The target was a bacterial addiction module antitoxin. Its binding site spanned a pair of helices and the neighbouring strands, with hydrophobic side chains lying among charged ones. The starting design was a helical minibinder of 94 residues.

Target sequence: MTNQRIIQVLASATFKRNLRTLAKKYRSIRDDIQPMIEQLEQGELPGDQIPSIGYTVFKLRVRNSDIQKGKSGGYRLIYYVKTATAIILLTIYTKSEQVDMAVKDIQSIITDYEQQ

Starting binder sequence: QEEANIRFNFIDLIFKAIDFEIKGDDKSIAEYLRRIEEAIASLSEAELSNVEEGLTFLIEFLDELDESESKKRVRARAERLLAAIIREMEERRQ

Predicted starting complex, target first:
């Protein structure tokens, strides 16, 4: 690794709203997601790429340290690579509070973000 | 120091806003804004862009809260800082 590039990590309105709600319920959420934010800022792309969505989108699971062992209610975080230097956090939720995200829902979040 | 990370990233401002709403922590957000203000001339283009987005979010976030003297004070400071950030970005393009 000879050079590091500066990566902006930004967020959609949906991500901001969901994070606000989750933070009221799970007081450790900042500590739980911070390592992933740092990975993104360093140019890493954790998680699994979602195919056939028309954008470079990843989904990853993050441990929720405020729930009991067994991983029910862990965080799901979806982000897309907008440019070589810009990552947009699209949404965050727990499985217990939201069913799986449909491709159309993810596409709508991206479209809304880009029209701002 | 390496040029790896942004010092004043947008995500930090999101968490400061949430702490203000949940805990009433207006001191932490005021201190963060002061640090940005003191550092404007030394911020990178990436840092300026992140701070601009974060301050825009903060102002919109505050507008959703009930009125209070601490809200008015934080909002006014955020608006002045946002204007200063925009001026700095414009000056660098000249």

All structures and binding effects were computed from models of the complex, not measured. Each variant was built on the best design so far, the incumbent, and compared with it. Changed residues are always the binder's, and the residues they contact are the target's.

Phe10→Glu/Ile18→Leu altered helix 1, where Phe10 had rested on the target's Leu10, Ala11 and Lys16, and Ile18 on Leu19, Arg20 and Ala23. With both in place, predicted binding was stronger than for the starting design, and the pair was kept. Glu10 hydrogen-bonded to the Ala11 backbone and formed a salt bridge with Lys16, while Leu18 lay against Arg20. A polar side chain may suit that exposed backbone, although neither change was tested alone.

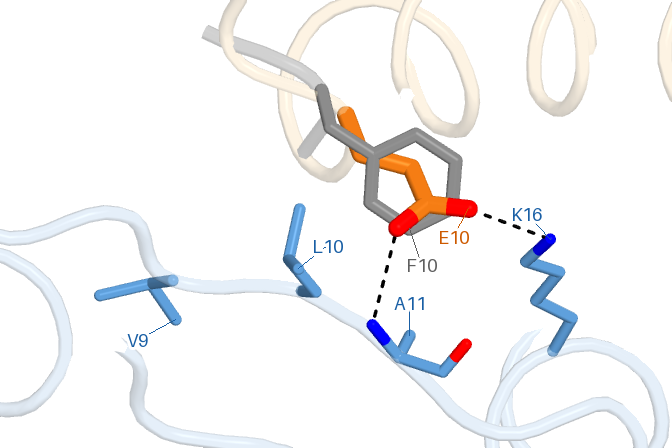
Phe10→Glu near the target's Leu10, Ala11 and Lys16, with the old side chain in gray, the new one in orange and target residues in blue. These views use one predicted model apiece and draw its polar contacts as dashes; the text goes by what most predictions agree on, which may be fewer bonds.

Glu53→Leu replaced a helix 3 residue that hydrogen-bonded to the target's C-terminal Gln116. The change likely made the design a tighter binder, and it was carried forward. Leu53 had no persistent partner in this model, so the contacts did not explain the gain, though later models placed it against Leu10.

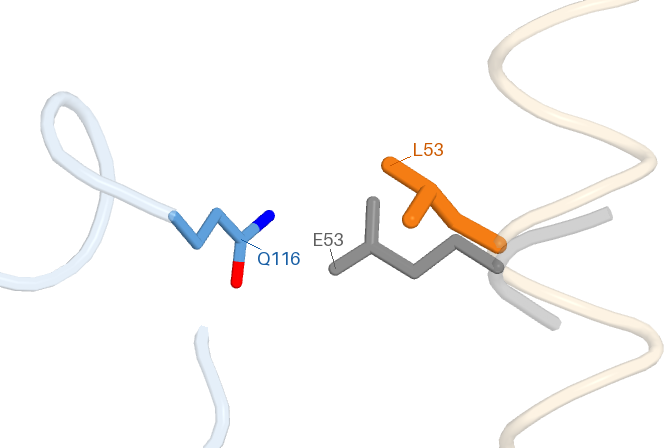
Glu53→Leu, shown with the target's Gln116.

Ile11→Trp enlarged a helix 1 side chain that sat against Val9, Ile37 and Leu89. Next to the incumbent, this variant was predicted to bind far worse. Trp11 additionally reached the target's Ala11, Phe15 and Leu19 and hydrogen-bonded to the Val9 backbone, but the binder shifted and its Glu10 lost Leu10 and the Ala11 backbone. The indole was probably too bulky to fit without displacing its neighbours.

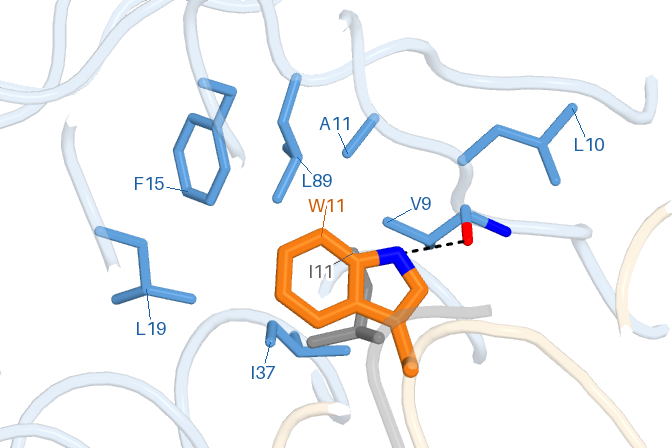
Ile11→Trp among the target's Val9, Ala11, Phe15, Leu19, Ile37 and Leu89.

Phe15→Trp enlarged the helix 1 ring that lay on Leu19, Arg30 and Ile33. It was expected to improve binding, and this variant became the incumbent. Trp15 retained those partners, added Ile29 and hydrogen-bonded to Gln34, although the binder's Asn9 lost Glu41 and its Ile11 lost Leu89. This hollow apparently had room for an indole, whose NH offers a hydrogen bond that phenylalanine cannot.

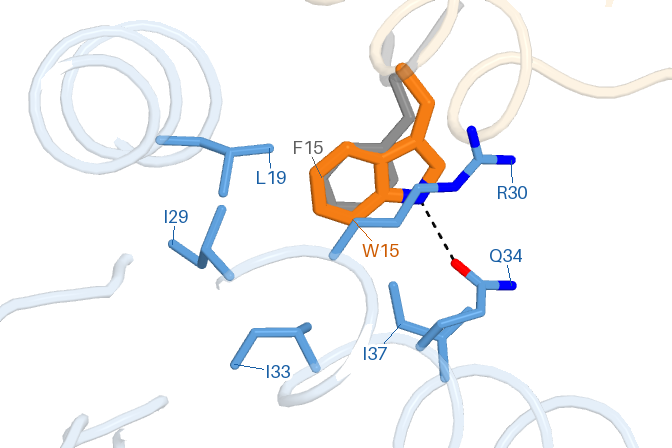
Phe15→Trp among the target's Leu19, Ile29, Arg30, Ile33 and Gln34.

Glu47→Leu changed a helix 3 residue that only grazed Gln8. The variant was predicted to lose affinity and was set aside. Leu47 packed against Gln8, and the contacts with Glu41 and Leu89 returned, so the contacts alone did not account for the loss.

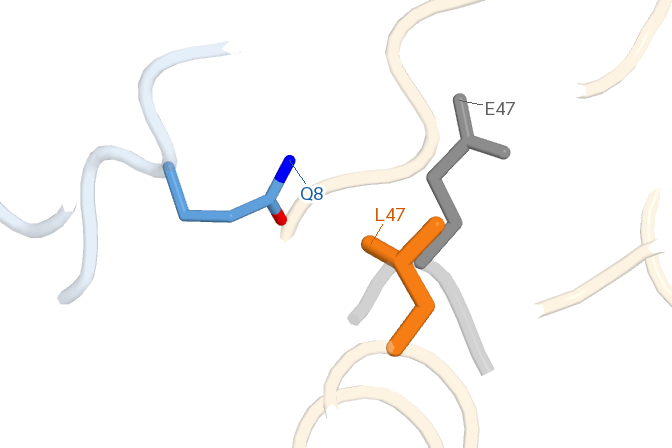
Glu47→Leu beside the target's Gln8.

Arg7→Tyr, in the loop before helix 1, replaced a residue that leaned on Glu41 and formed a salt bridge with it. Modelled binding under this change was severely impaired. Tyr7 rested on Gln8 instead, suggesting that a neutral ring could not substitute for a positive charge at this acidic edge.

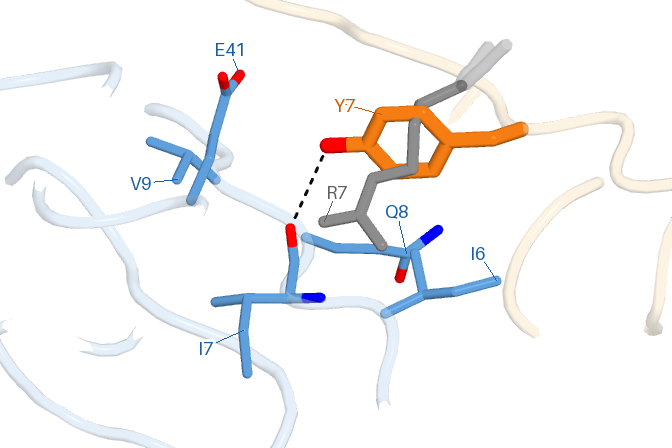
Arg7→Tyr near the target's Gln8 and Glu41, with the old binder laid onto the new pose.

Asn50→Val/Phe57→Arg altered helix 3, where Asn50 hydrogen-bonded to Gln8 and touched Leu10, and Phe57 lay against the target's Lys16. With these in place, computed binding was weaker than for the incumbent. Neither new residue held a contact. The binder's Asp66 gained a salt bridge with Arg20, but its Arg7 and Glu21 lost theirs with Glu41 and Lys24. Repulsion between Arg57 and the target's Lys16 may have contributed.

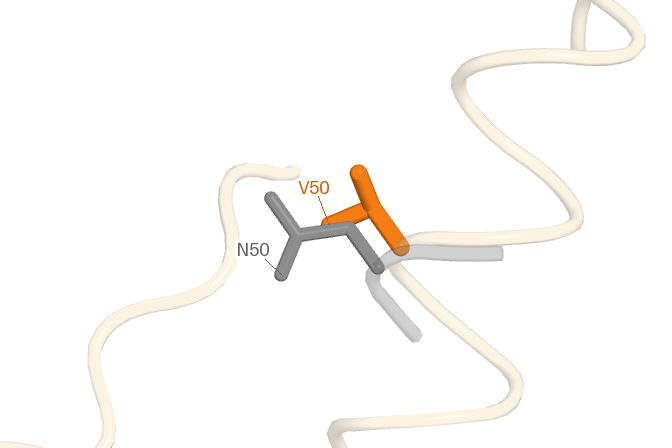
Asn50→Val, with the old binder laid onto the new pose and no target residue close enough to draw.

Arg7→Lys/Asp12→Glu/Lys23→Thr/Asn50→Gly spanned the loop and both contacting helices. Arg7 had paired with Glu41, Asp12 had brushed Arg30 and Gln34, Lys23 had no regular partner, and Asn50 had engaged Gln8 and Leu10. The combination likely made a tighter binder, and all four changes were retained. Lys7 formed salt bridges with Glu38 and Glu41, and the longer Glu12 reached Arg30, which the binder's Asp19 released. Thr23 stayed clear of the target and Gly50 scarcely met Gln8. Better charge pairing was a plausible cause, but no change was isolated.

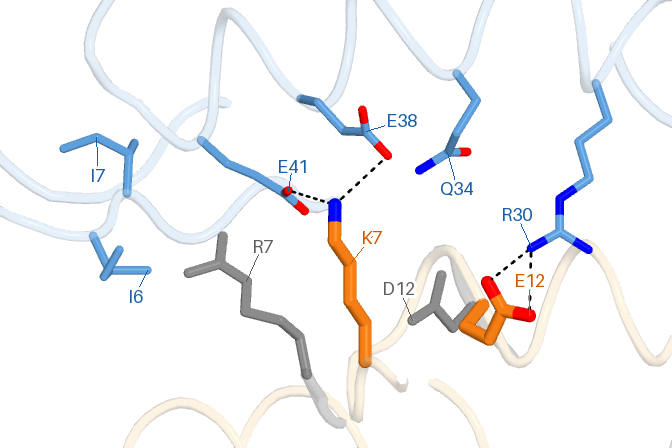
Arg7→Lys and Asp12→Glu near the target's Arg30, Gln34, Glu38 and Glu41.

In Gln1→Met/Glu12→Asp/Ile14→Ala/Leu65→Val, Glu12 had paired with Arg30 and Ile14, on helix 1, had packed on the target's Lys16. Of the loop residues, Gln1 was free and Leu65 grazed Arg20. Next to the incumbent, the variant was predicted to bind worse. Asp12 only skimmed Arg30 and Gln34, the other new residues had no lasting contacts, and the binder's Lys7 lost Glu38. The shorter side chains at 12 and 14 probably fell short of their partners.

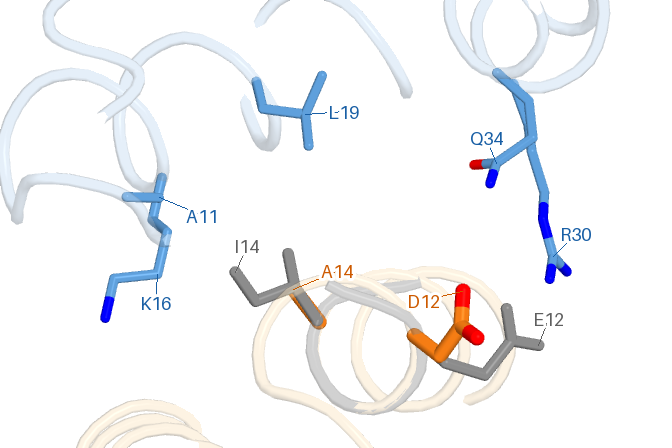
Glu12→Asp and Ile14→Ala near the target's Lys16, Arg30 and Gln34.

Glu12→Gln/Leu18→Asp/Ile22→Lys/Glu64→Lys replaced the acids paired with Arg30 and, from helix 3, Arg20, along with helix 1 residues covering Leu19, Arg20 and Ala23. The set was expected to weaken binding greatly. Asp18 formed a salt bridge with Arg30, but Gln12 and Lys22 held no contacts, and Lys64 sat close to the like-charged Arg20. Lost hydrophobic packing and charge repulsion probably outweighed the new pairing.

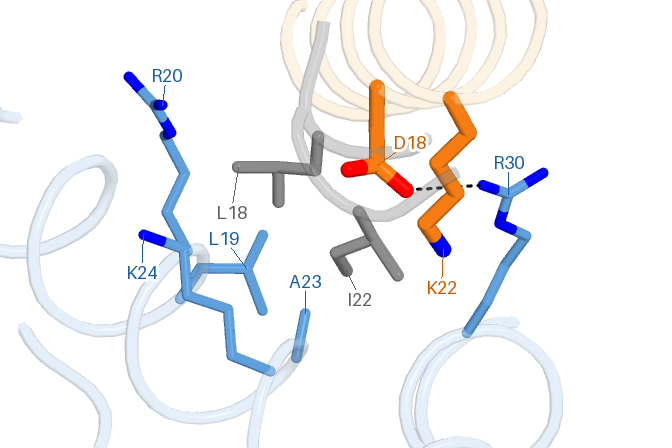
Leu18→Asp and Ile22→Lys near the target's Leu19, Arg20, Ala23 and Arg30.

Lys7→Arg/Glu12→Asn/Leu18→Ser/Glu21→Ile changed the partners of Glu38 and Glu41, of Arg30, and of Leu19 and Arg20, together with Glu21 on helix 1, which bridged Arg20 and Lys24. The variant was predicted to lose much of its affinity. Arg7 hardly reached Glu41, Ser18 just brushed Ala23, and Asn12 and Ile21 had no stable partners. Losing salt bridges across the site was a likely cause, though the smaller residue at 18 may also have mattered.

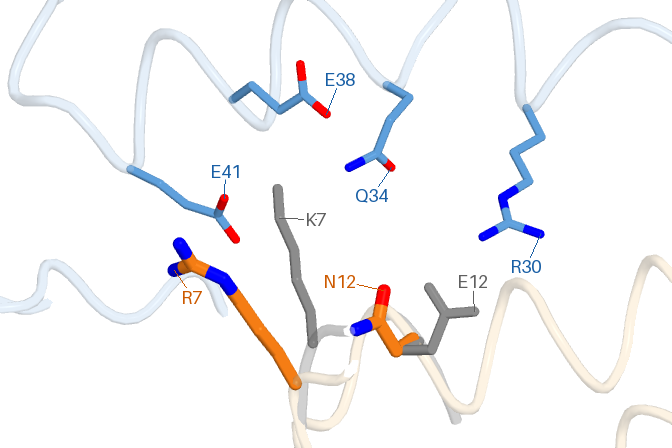
Lys7→Arg and Glu12→Asn near the target's Arg30, Gln34, Glu38 and Glu41.

Ile14→Glu put an acid where isoleucine had packed on the target's Lys16. Computed binding under this change was impaired. Glu14 still lay against the lysine but formed no salt bridge, and the binder's Leu53 lost Leu10. The position seemed to favor a nonpolar surface against the lysine's hydrocarbon stem.

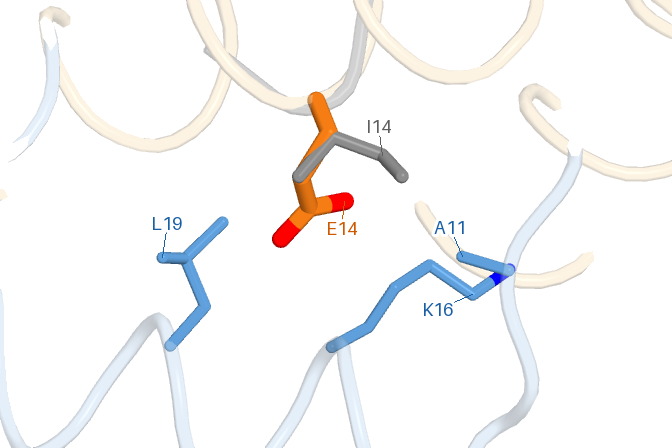
Ile14→Glu beside the target's Ala11, Lys16 and Leu19.

In Glu10→Arg/Gly50→Asn/Leu53→Tyr/Phe61→Tyr, Glu10 had engaged the target's Leu10, Ala11 and Lys16. On helix 3, Gly50 had grazed Gln8, Leu53 had covered Leu10 and Phe61 had rested on Arg20. With these changes in place, predicted binding was far weaker than for the incumbent. No reliable binding position emerged, so new contacts could not be assigned. Arginine facing Lys16 and crowding around Leu10 were possible causes.

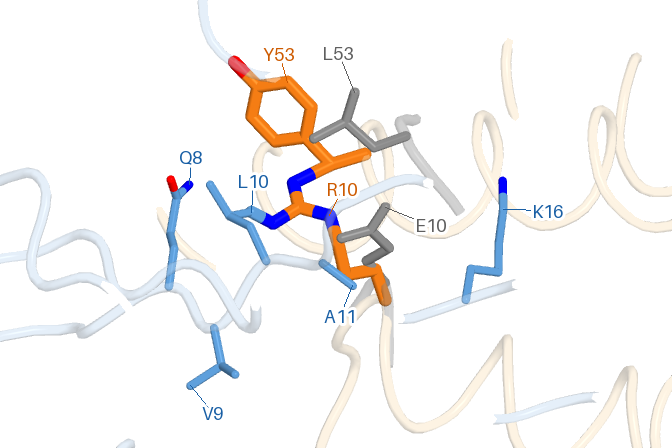
Glu10→Arg and Leu53→Tyr near the target's Gln8, Leu10, Ala11 and Lys16.

Ile11→Val trimmed a side chain whose remaining partner was Val9. It likely made the binder neither tighter nor looser, and the incumbent stood. Val11 kept the contact, suggesting that a compact branched residue sufficed where tryptophan had been disruptive.

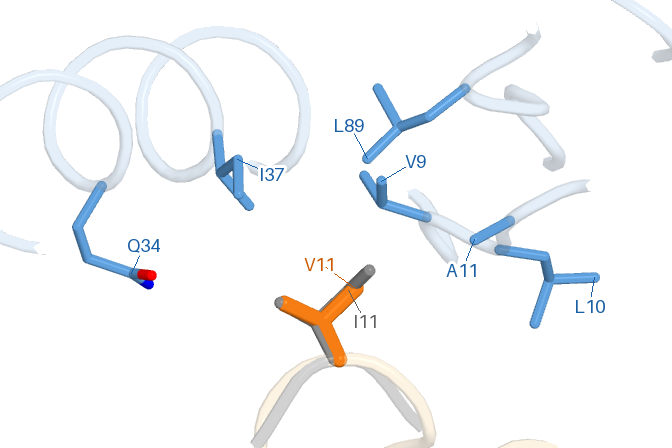
Ile11→Val near the target's Val9, Ile37 and Leu89.

Glu21→Ile/Phe57→Tyr/Glu64→Met/Leu65→Ile replaced the acids paired with Arg20 and Lys24, the ring on the target's Lys16 and a loop residue at the fringe of Arg20. Next to the incumbent, the variant bound worse in the prediction. Tyr57 stayed on Lys16 and Met64 packed on Arg20, but neither isoleucine engaged the target, and contacts with Leu10 were lost. Nonpolar packing probably compensated poorly for the missing salt bridges.

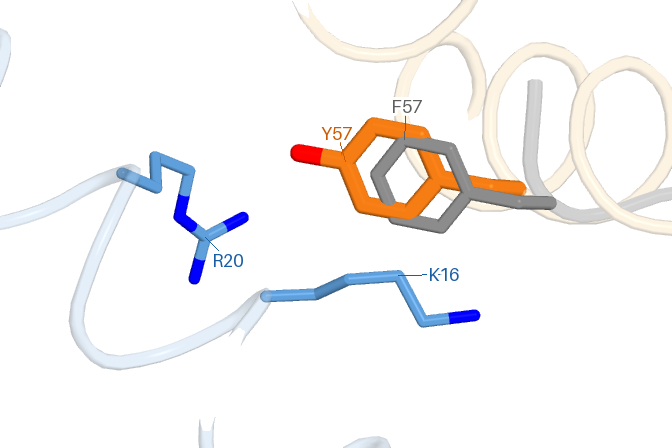
Phe57→Tyr near the target's Lys16 and Arg20.

Lys16→Ala removed a positive charge on the binder's helix 1 that lay near the target's Arg30. It was expected to leave binding about as it was, and it was not adopted. Ala16 made no regular contact, so the like-charge pairing had apparently cost little.

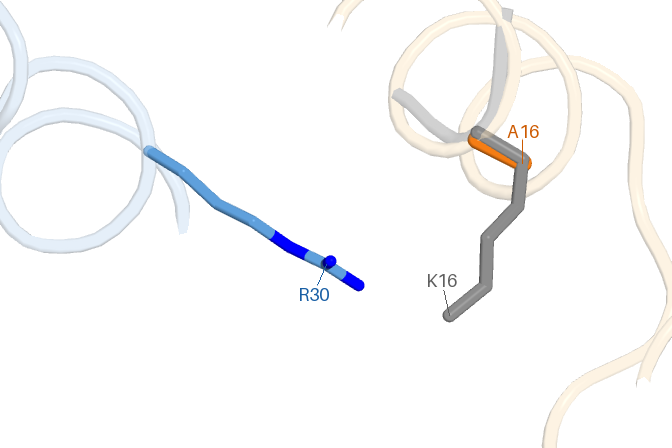
The binder's Lys16→Ala near the target's Arg30.

In Glu21→Ser/Ala46→Thr/Phe61→Trp/Glu64→Asp, Glu21 had bridged Arg20 and Lys24. On helix 3, Ala46 had a backbone hydrogen bond with Gln8, and Phe61 and Glu64 both met Arg20. The variant was predicted to lose affinity sharply. Thr46, Trp61 and Asp64 preserved their predecessors' interactions, but Ser21 had none, and the binder's Trp15, Leu18 and Ile22 lost Ile29, Leu19 and Ala23, respectively. Helix 1 may have loosened through the loss of Glu21 or the bulk of Trp61.

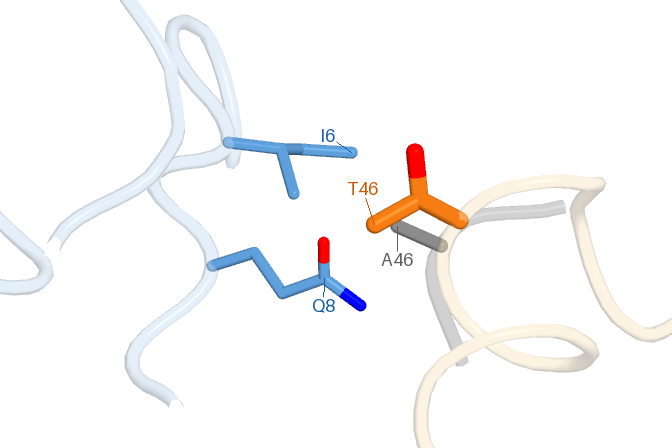
Ala46→Thr beside the target's Ile6 and Gln8.

Glu10→Gln neutralized the residue that touched Leu10, hydrogen-bonded to the Ala11 backbone and paired with the target's Lys16. Modelled binding under this change was preserved, and the incumbent remained. Gln10 gave up only the salt bridge, implying that packing and the backbone hydrogen bond mattered more than charge.

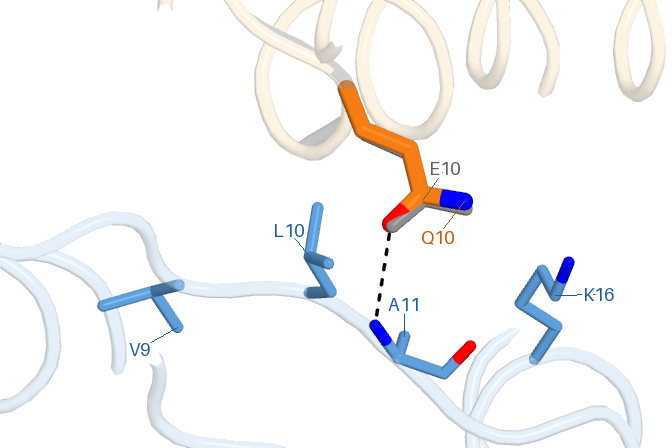
Glu10→Gln near the target's Leu10, Ala11 and Lys16.

In Gln1→Met/Lys7→Ser/Ile22→Pro/Phe61→Tyr, Gln1 had been free, Lys7 had bridged Glu38 and Glu41, Ile22 had covered Ala23 and Phe61 had lain on Arg20. With these in place, predicted binding was far weaker than for the incumbent. The binder moved, Tyr61 hydrogen-bonded to Arg27, and Met1, Ser7 and Pro22 held no contacts. Loss of the charge at 7 and a helix-disrupting proline could each have contributed.

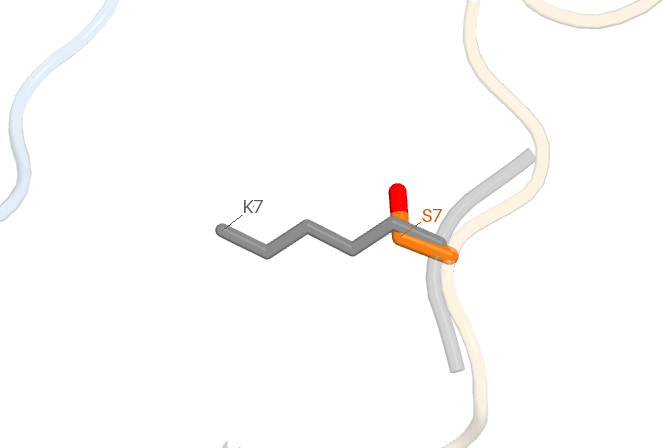
Lys7→Ser, with the old binder laid onto the new pose and no target residue close enough to draw.

The best design overall carried Arg7→Lys/Phe10→Glu/Asp12→Glu/Phe15→Trp/Ile18→Leu/Lys23→Thr/Asn50→Gly/Glu53→Leu. It was predicted to bind far better than the starting design, with a confidently modelled interface.

Final binder sequence: QEEANIKFNEIELIWKALDFEITGDDKSIAEYLRRIEEAIASLSEAELSGVELGLTFLIEFLDELDESESKKRVRARAERLLAAIIREMEERRQ

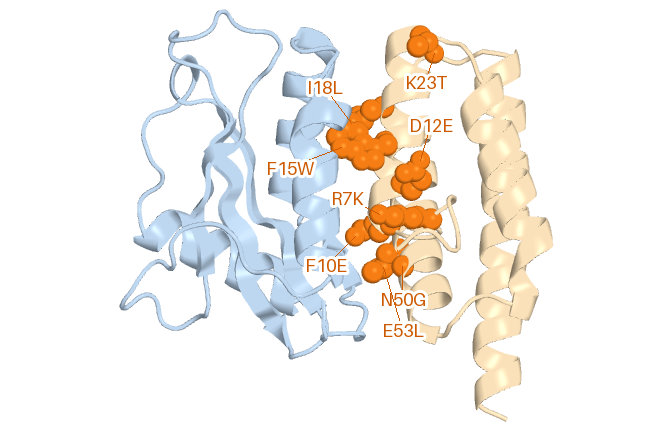
The whole final complex, with the target in pale blue, the binder in pale orange and side chains that differ from the start as orange spheres.

The predictions favored a hydrophobic centre on the binder's helix 1: tryptophan at 15 among the target's Leu19, Ile29, Arg30 and Ile33, isoleucine or valine at 11 against Val9, and aliphatic residues at 14, 18 and 22 against Lys16, Leu19 and Ala23. Position 10 accepted glutamate or glutamine, either of which reached the Ala11 backbone. Helix 3 supported this face with Leu53 on the target's Leu10, and Phe57 and Phe61 on its Lys16 and Arg20.

Around that centre, the models favored complementary charges: lysine at 7 for the target's Glu38 and Glu41, and glutamates at 12 for Arg30, at 21 for Arg20 and Lys24, and at 64 for Arg20, although the evidence for these acids came only from combined changes. The predictions argued against tryptophan at 11, an uncharged residue at 7, an acid at 14 and leucine at 47. Less certainly, they disfavored small or polar replacements at 18 and 22, and positive charges at 10, 57 or 64, facing the target's Lys16 and Arg20.